# Helical minibinder recognition of phosphoglycolate phosphatase

The target was a bacterial phosphoglycolate phosphatase.

Target sequence: MFEVYLFDWGDTLMVDSKDTAGKMCDWSEVQAMPGAYEVLEKLSQQAKIYIATGASSSSADDIEKAFQRVNMSQFIDGYFCQDNLGIAKGLPDFLPAIIARLGRPQAAIAMVGDSWQKDMQPALLAGIQPIWLSQQAEVASYPAIRIIRCLNELCCP

Starting binder sequence: GPEWLEDFRMMLSDEQFRRLRELAPVYWALARKEDGLDMTPEEFERFLDEVERRREEEKRRTGKPMR

In silico complex, binder last:
Amino acid sequence: MFEVYLFDWGDTLMVDSKDTAGKMCDWSEVQAMPGAYEVLEKLSQQAKIYIATGASSSSADDIEKAFQRVNMSQFIDGYFCQDNLGIAKGLPDFLPAIIARLGRPQAAIAMVGDSWQKDMQPALLAGIQPIWLSQQAEVASYPAIRIIRCLNELCCP
Amino acid sequence: GPEWLEDFRMMLSDEQFRRLRELAPVYWALARKEDGLDMTPEEFERFLDEVERRREEEKRRTGKPMR
Repeated sequence: MFEVYLFDWGDTLMVDSKDTAGKMCDWSEVQAMPGAYEVLEKLSQQAKIYIATGASSSSADDIEKAFQRVNMSQFIDGYFCQDNLGIAKGLPDFLPAIIARLGRPQAAIAMVGDSWQKDMQPALLAGIQPIWLSQQAEVASYPAIRIIRCLNELCCP
Repeated sequence: GPEWLEDFRMMLSDEQFRRLRELAPVYWALARKEDGLDMTPEEFERFLDEVERRREEEKRRTGKPMR
């Protein structure tokens, strides 16, 4: 159990429709990933939850509106994005800047995401716990990275 | 390819690079599988040794740590 959970947005907590133009908050239909509501509800009782997204055209308000549409914004303590950090998620400084703002030890922070390149590699290098949501990743002999097949696994001891 | 490895040398802090060295076997295995890194573990270690030397040279040139 961690004090802070950082979550990626698309294909981690909300379904990303790559064929849909515009900001997710403006899409005709938005959808939570399976298990997202239950895991956020449970984790929020004992931890702080933040979104850490590479979405470059969405402000924190835009991201919050998308989560409001799926009734999950009440579980989220804040949003980190290029707009409010001034740092693109693909840069090495993105997660360190978030860690500095949180003011908590790296060991208390987890990063949950679906991408090796965008989420897990940066988390590994920033010294926070990578939790990799993946159907294809193998159960590893790598204690530095936890692999889960579905979000519900975050709530199972 | 491996060309992106040289680019991140200048972008990583000293703390991040140290962490890369500590986790090199895990990083290599995942980078090979996910990024298509075409190096043996021994080649990867030698590559990191060279990056470290270049980082030390840059620190001597500027008189400052890598962020």

All structures and binding changes described here were predicted by computation, not observed in experiments.

## Helix 2 and the target's aromatic residues

The first candidate carried the binder mutations p.Phe8Tyr, p.Val26Leu and p.Tyr27Phe, and was predicted to bind far worse than the starting design. Originally, binder Val26 had rested on target Tyr142, while Tyr27 had lain against target Trp116 and Leu125 and hydrogen-bonded to Gln121. The candidate could not be placed reliably, so no single mutation could be blamed.

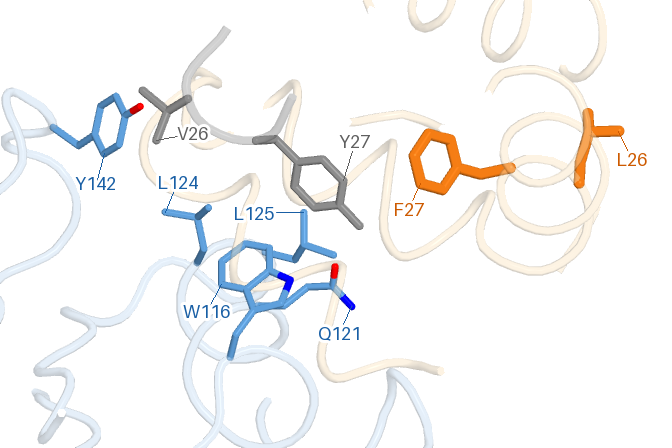
Mutations p.Tyr27Phe and p.Val26Leu overlaid on the starting pose, with old side chains gray, new ones orange, and target residues, including Trp116 and Tyr142, blue. Dashes in these pictures mark polar contacts in a single prediction; only those that persist from model to model count as bonds in the text.

With p.Leu20Phe, p.Glu34Ser and p.Asp35Pro, predicted affinity decreased sharply. Binder Leu20 had touched target Leu125, Glu34 had leaned on target Trp116 and Trp132, and Asp35 had hydrogen-bonded to target Trp116 and Gln117. No dependable pose emerged, but proline has no hydrogen-bonding side chain and may also have distorted the end of helix 2.

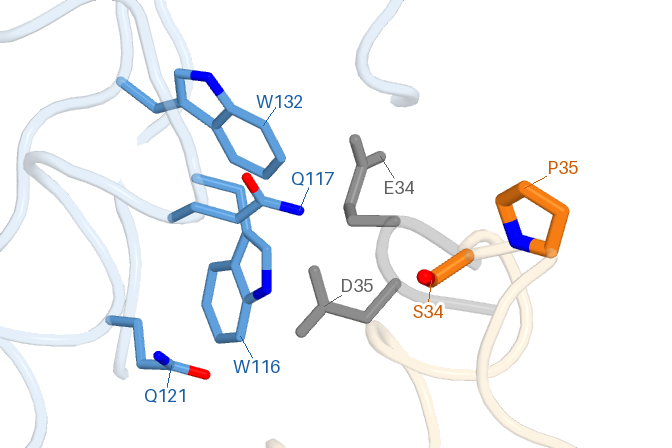
Mutations p.Glu34Ser and p.Asp35Pro on the starting pose, near target Trp116, Gln117 and Trp132.

Combining p.Met11His, p.Val26Ala and p.Glu34Arg was also predicted to impair binding severely. These mutations made the partner of target Pro92 more polar, shortened a partner of Tyr142 and reversed a charge beside the two tryptophans. The resulting arrangement was too uncertain to interpret.

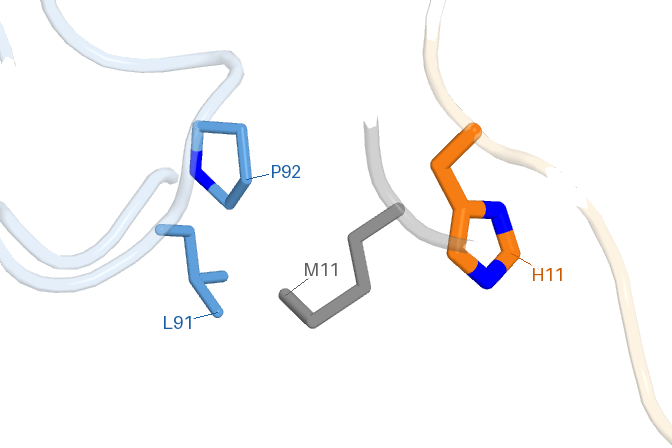
Mutation p.Met11His on the starting pose, beside target Leu91 and Pro92.

A candidate with p.Val26Ile, p.Leu30Glu and p.Thr62Arg came out about level in the prediction and was not retained. It sat differently on the target. Binder Leu30 had nestled among target Trp116, Trp132, Tyr142 and Ile145, whereas the charged Glu30 met Trp132 and Ala137. Possibly in compensation, binder Ile26 reached target Val139 and binder Arg62 hydrogen-bonded to target Gln106.

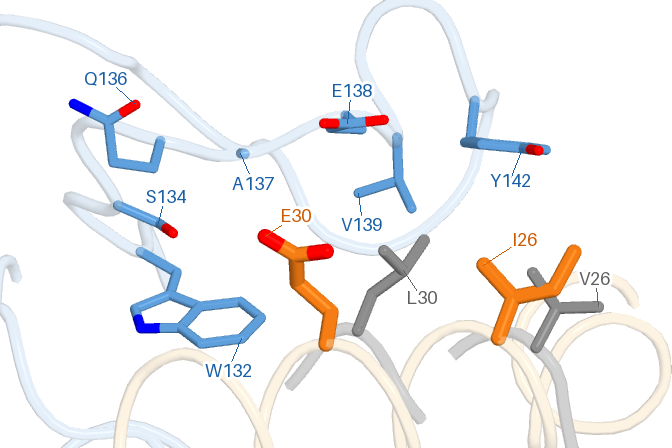
Mutations p.Leu30Glu and p.Val26Ile near target Trp132, Val139 and Tyr142, with the old binder overlaid on the new pose.

The set p.Met11Phe, p.Leu30Gly and p.Arg67Phe underperformed in silico. Glycine left the target's aromatic patch without its leucine partner, binder Phe11 only grazed target Pro92, and the salt bridge from binder Arg67 to target Asp93 disappeared. Any of these losses could have contributed, as could glycine's tendency to loosen helices.

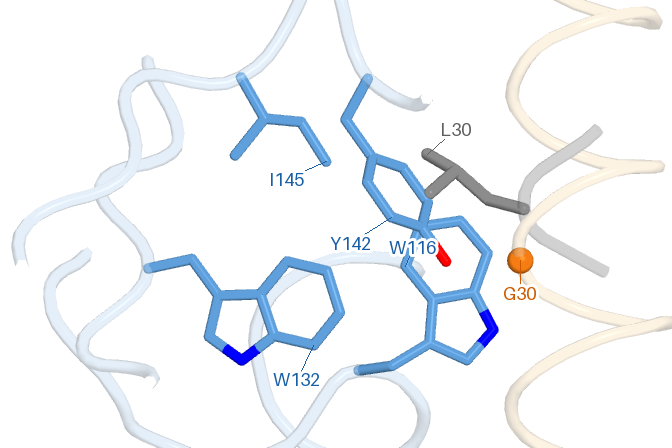
Mutation p.Leu30Gly among target Trp116, Trp132, Tyr142 and Ile145.

## Around target Trp116 and Tyr142

The candidate bearing p.Val26Glu, p.Tyr27Val and p.Ala31Tyr came out far behind in the prediction, leaving the starting design as the running best. Its position on the target was unresolved. Valine probably could not span target Trp116, Gln121 and Leu125 as the ring of binder Tyr27 had.

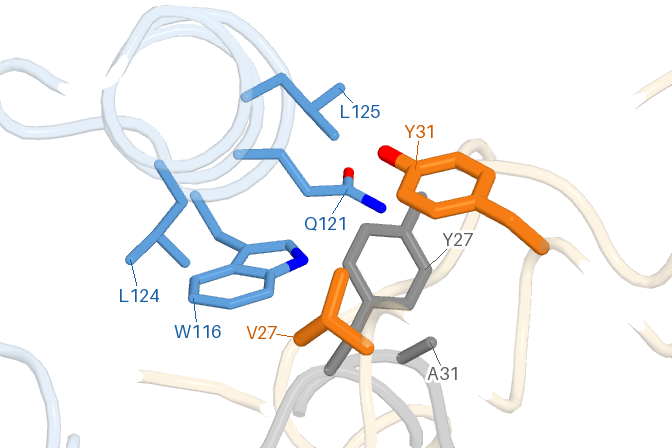
Mutations p.Tyr27Val and p.Ala31Tyr near target Trp116, Gln121 and Leu125.

Together, p.Tyr27Phe, p.Ala29Glu and p.Asp35Glu were predicted to improve binding greatly, and all three were carried forward in the new running best. Binder Phe27 gave up the hydrogen bond to target Gln121 but kept the ring's packing and added Leu124. Binder Glu35, one methylene longer than aspartate, lay against target Trp116 and Gln117 while still hydrogen-bonding to Trp116. Target Tyr142 stayed against binder residue 29 and gained a hydrogen bond with binder Lys33, and binder Phe8 settled on target Pro92. Broader packing plausibly outweighed the contacts lost by binder Leu20 and Leu30, although no mutation was tested alone.

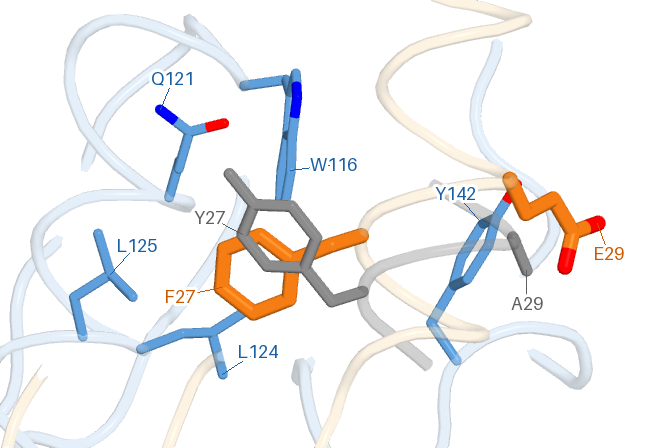
Mutations p.Tyr27Phe and p.Ala29Glu with target Trp116, Leu124 and Tyr142.

Adding p.Trp4Asn, p.Gln16Ala and p.Glu35Thr decreased predicted affinity steeply. Binder Gln16 had hydrogen-bonded to the backbone of target Pro92, which alanine's methyl group cannot do. The binder shifted, bringing Ala16 to target Pro143 and Ala144, while its Thr35 touched target Trp116 and Trp132 without the former hydrogen bond.

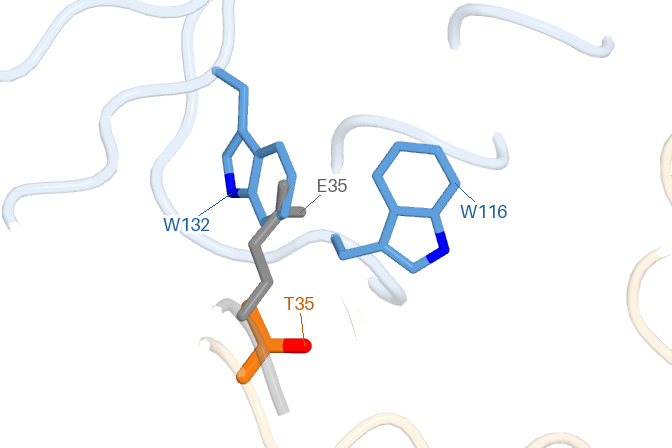
Mutation p.Glu35Thr near target Trp116 and Trp132, with the old binder overlaid on the new pose.

A candidate joining p.Val26Glu to the reversions p.Glu29Ala and p.Glu35Asp was predicted to bind much worse. It yielded no trustworthy complex. Undoing part of the running best may have been costly, as may placing a carboxylate near the largely nonpolar target Tyr142 and Ile145.

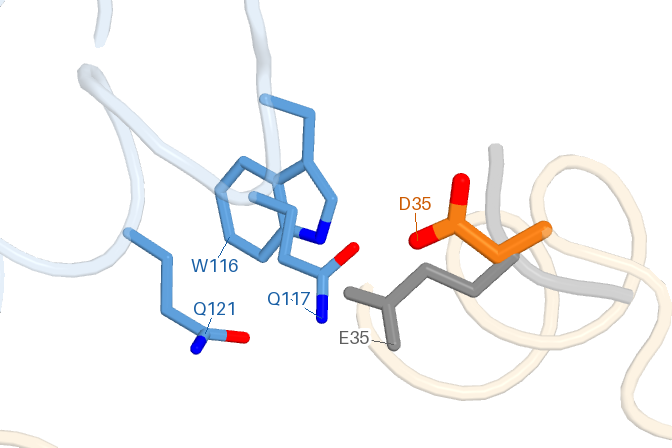
Mutation p.Glu35Asp on the earlier pose, beside target Trp116, Gln117 and Gln121.

The mutations p.Asp7Glu, p.Arg9Met and p.Lys33Arg left predicted affinity essentially unchanged and were not kept. Binder Arg33 hydrogen-bonded to target Tyr142 just as lysine had, consistent with one long, basic donor standing in for another. Binder Glu7 and Met9 made no lasting contact with the target.

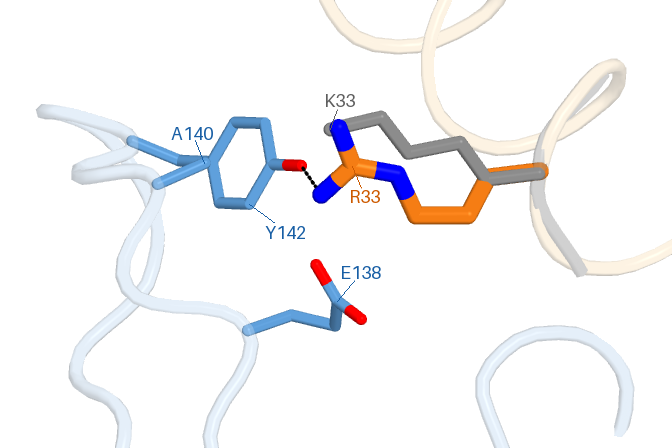
Mutation p.Lys33Arg near target Glu138, Ala140 and Tyr142.

## From target Pro92 to the aromatic patch

With p.Met11Ala, p.Leu12Val and p.Val26Phe, the binder underperformed badly in silico. Its Phe26 reached target Trp116, Leu124, Val139, Tyr142 and Ile145, where valine had made only glancing contact. However, binder Glu29 and Lys33 both let go of target Tyr142, and the shorter Val12 missed target Leu125. Extra packing at one position apparently did not repay the losses elsewhere.

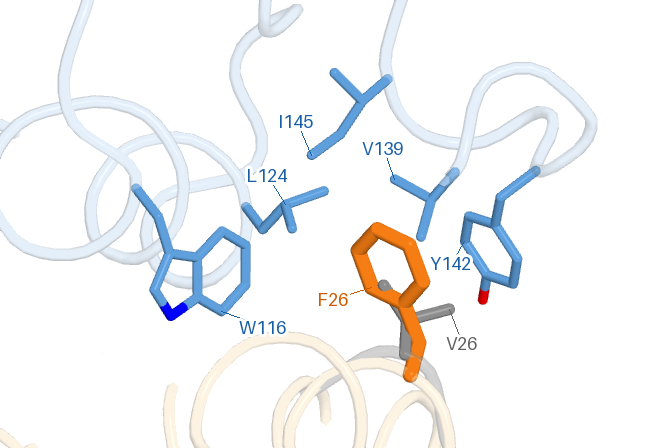
Mutation p.Val26Phe among target Trp116, Leu124, Val139, Tyr142 and Ile145.

Predicted affinity also decreased greatly with p.Met11Trp, p.Leu12Met and p.Leu30Gln. Binder Trp11 and Met12 merely brushed target Pro92, suggesting that fit mattered more than nonpolar bulk there. The polar Gln30 lacked leucine's contact with target Trp132. Nearby, binder Glu29 and Lys33 lost target Tyr142, and binder Glu34 lost target Trp116.

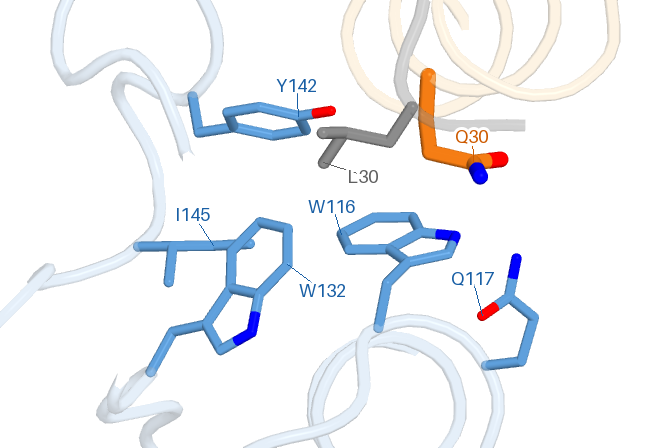
Mutation p.Leu30Gln beside target Trp116, Trp132 and Tyr142.

The combination of p.Trp4Leu, p.Phe8Met and p.Gln16Tyr came out far behind in the prediction. Binder Tyr16 lay on target Pro96, Leu125 and Ala126 but forfeited the hydrogen bond to the Pro92 backbone. Binder residues 8 and 12 both disengaged from target Pro92 and Leu125, perhaps because the new ring crowded this region.

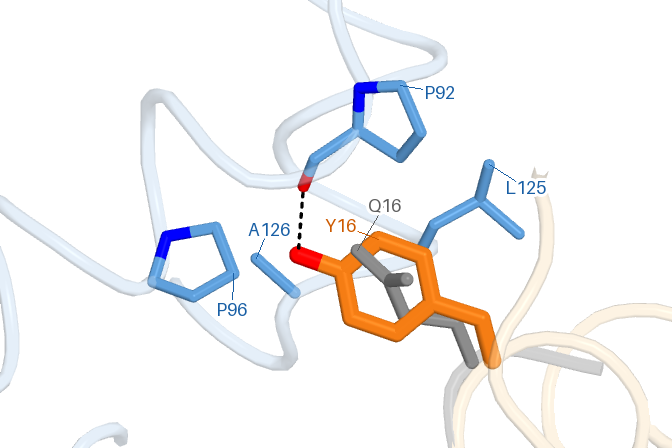
Mutation p.Gln16Tyr with target Pro92, Pro96, Leu125 and Ala126.

Introducing p.Arg9Met, p.Phe27Val and p.Glu29Ala was predicted to impair binding markedly. Binder Val27 scarcely reached target Trp116 and Gln121 and missed both leucines, while binder residues 29 and 33 lost target Tyr142. Since p.Arg9Met had appeared in a neutral candidate, the two shortened side chains were the likelier causes.

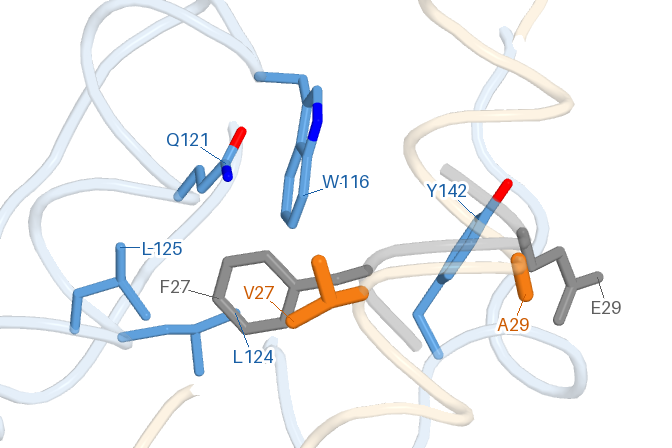
Mutations p.Phe27Val and p.Glu29Ala near target Trp116, Gln121 and Tyr142.

A candidate with p.Met11Gln, p.Val26Ile and p.Glu35Phe was predicted to bind far worse. Binder Gln11 still touched target Pro92, but Phe35 lost both the hydrogen bond and the packing with target Trp116. Binder Glu29 and Glu34 shed contacts too. The indole NH of tryptophan is a donor, so a carboxylate probably suited this spot better than another ring.

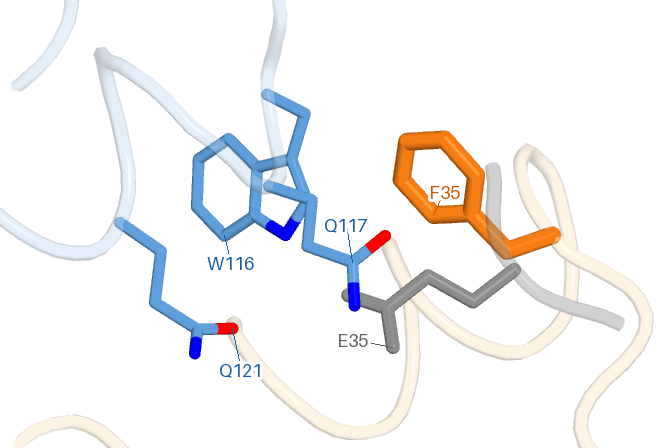
Mutation p.Glu35Phe beside target Trp116, Gln117 and Gln121.

## Around target Leu125 and Gln121

The trio p.Arg19His, p.Leu20Gly and p.Lys33Ile underperformed by a wide margin in silico. Binder Arg19 had hydrogen-bonded to target Gln106 and the Leu125 backbone, and binder Lys33 to target Tyr142. Histidine has less reach and isoleucine no side-chain donor, but without a credible pose these explanations remained tentative.

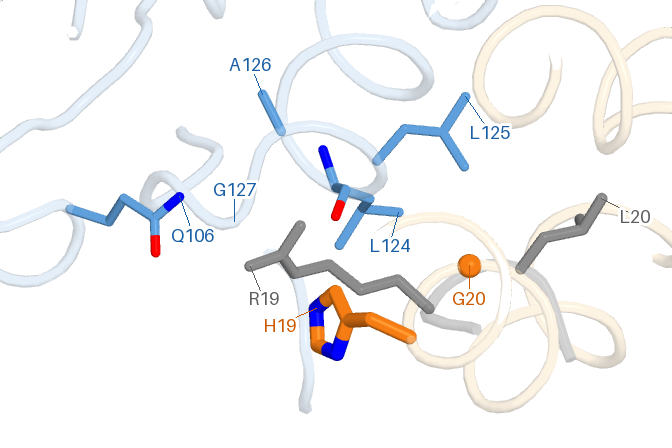
Mutations p.Arg19His and p.Leu20Gly on the earlier pose, near target Gln106 and Leu125.

For p.Phe8Trp, p.Arg9Leu and p.Leu20Val, predicted affinity decreased substantially. Binder Phe8 had bridged target Pro92 and Leu125, whereas the larger tryptophan lay on Gln121 and Leu125. The hydrogen bonds from binder Arg19 to target Gln106 and from binder Lys33 to target Tyr142 vanished, suggesting a disturbance beyond the mutated sites.

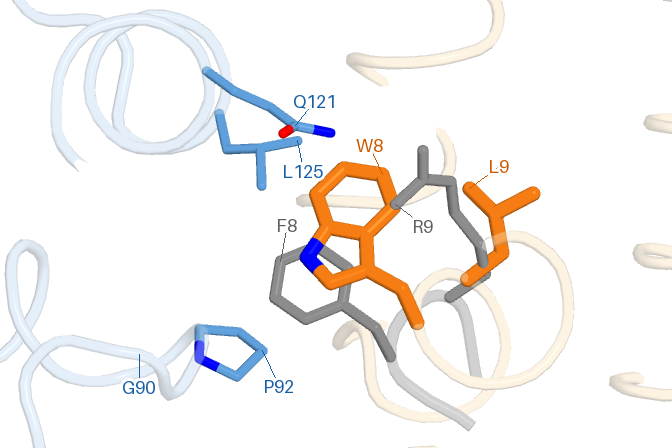
Mutations p.Phe8Trp and p.Arg9Leu near target Pro92, Gln121 and Leu125.

The candidate carrying p.Phe8Tyr, p.Ala31Tyr and p.Met66Ser came out ahead in the prediction and became the running best. Binder Tyr8 lay on target Leu91 and Pro92, leaving Leu125, as did binder Leu12. Binder Trp4 gained packing on target Pro92 and Gln121 and a hydrogen bond to the Gly90 backbone. Where alanine had hardly reached target Trp116, binder Tyr31 rested on it and hydrogen-bonded to target Gln121. Binder Ser66 made no stable contact, so the tyrosines were the likelier contributors. Each had appeared earlier in a candidate that fell far behind, which suggested that the accompanying residues mattered.

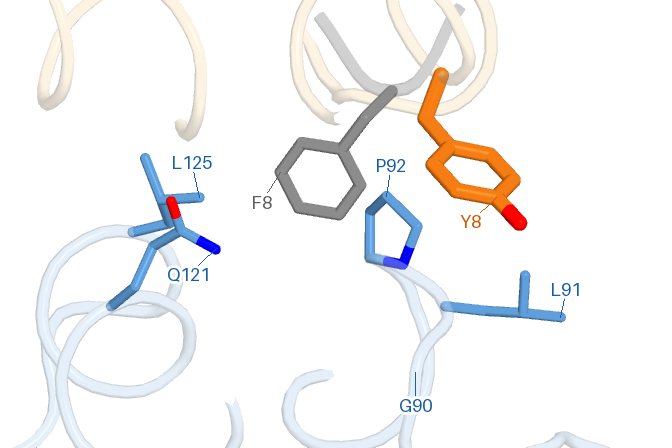
Mutation p.Phe8Tyr with target Gly90, Leu91, Pro92 and Leu125.

## The whole interface

This candidate was the best overall, predicted to bind far better than the starting design and with a confidently modelled interface. It carried p.Phe8Tyr, p.Tyr27Phe, p.Ala29Glu, p.Ala31Tyr, p.Asp35Glu and p.Met66Ser.

Final binder sequence: GPEWLEDYRMMLSDEQFRRLRELAPVFWELYRKEEGLDMTPEEFERFLDEVERRREEEKRRTGKPSR

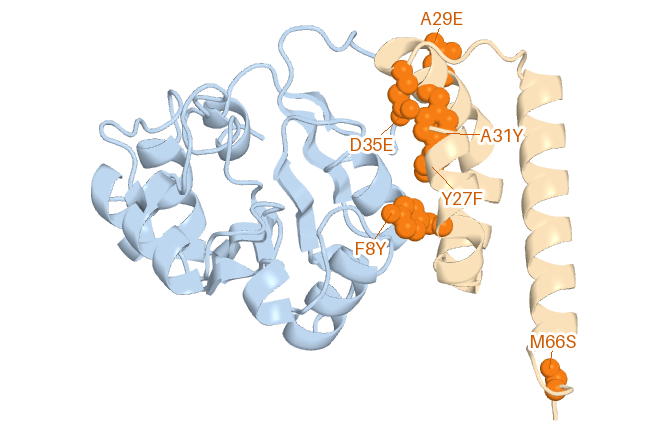
The final complex, with the target pale blue, the binder pale orange and side chains differing from the start as orange spheres.

Because mutations came in groups, preferences at single positions remained inferences. Across target Trp116, Gln121, Leu124 and Leu125, the predictions favored aromatic rings, supplied by binder Phe27 and Tyr31, with the aliphatic Leu30 against target Trp116, Trp132 and Tyr142. At the rim they favored long polar side chains: binder Glu35 for target Trp116 and Gln117, Glu29 for target Tyr142, and a basic residue at 33, whose lysine finally formed a salt bridge with target Glu138.

Around target Pro92, the predictions favored close packing by binder Trp4, Tyr8, Met11 and Leu12, supported by hydrogen bonds from binder Gln16 and Arg19 to the target backbone. They disfavored binders with valine at 27, glycine or glutamine at 30, glutamate or phenylalanine at 26, or no carboxylate at 35, as well as added bulk that came at the expense of existing hydrogen bonds.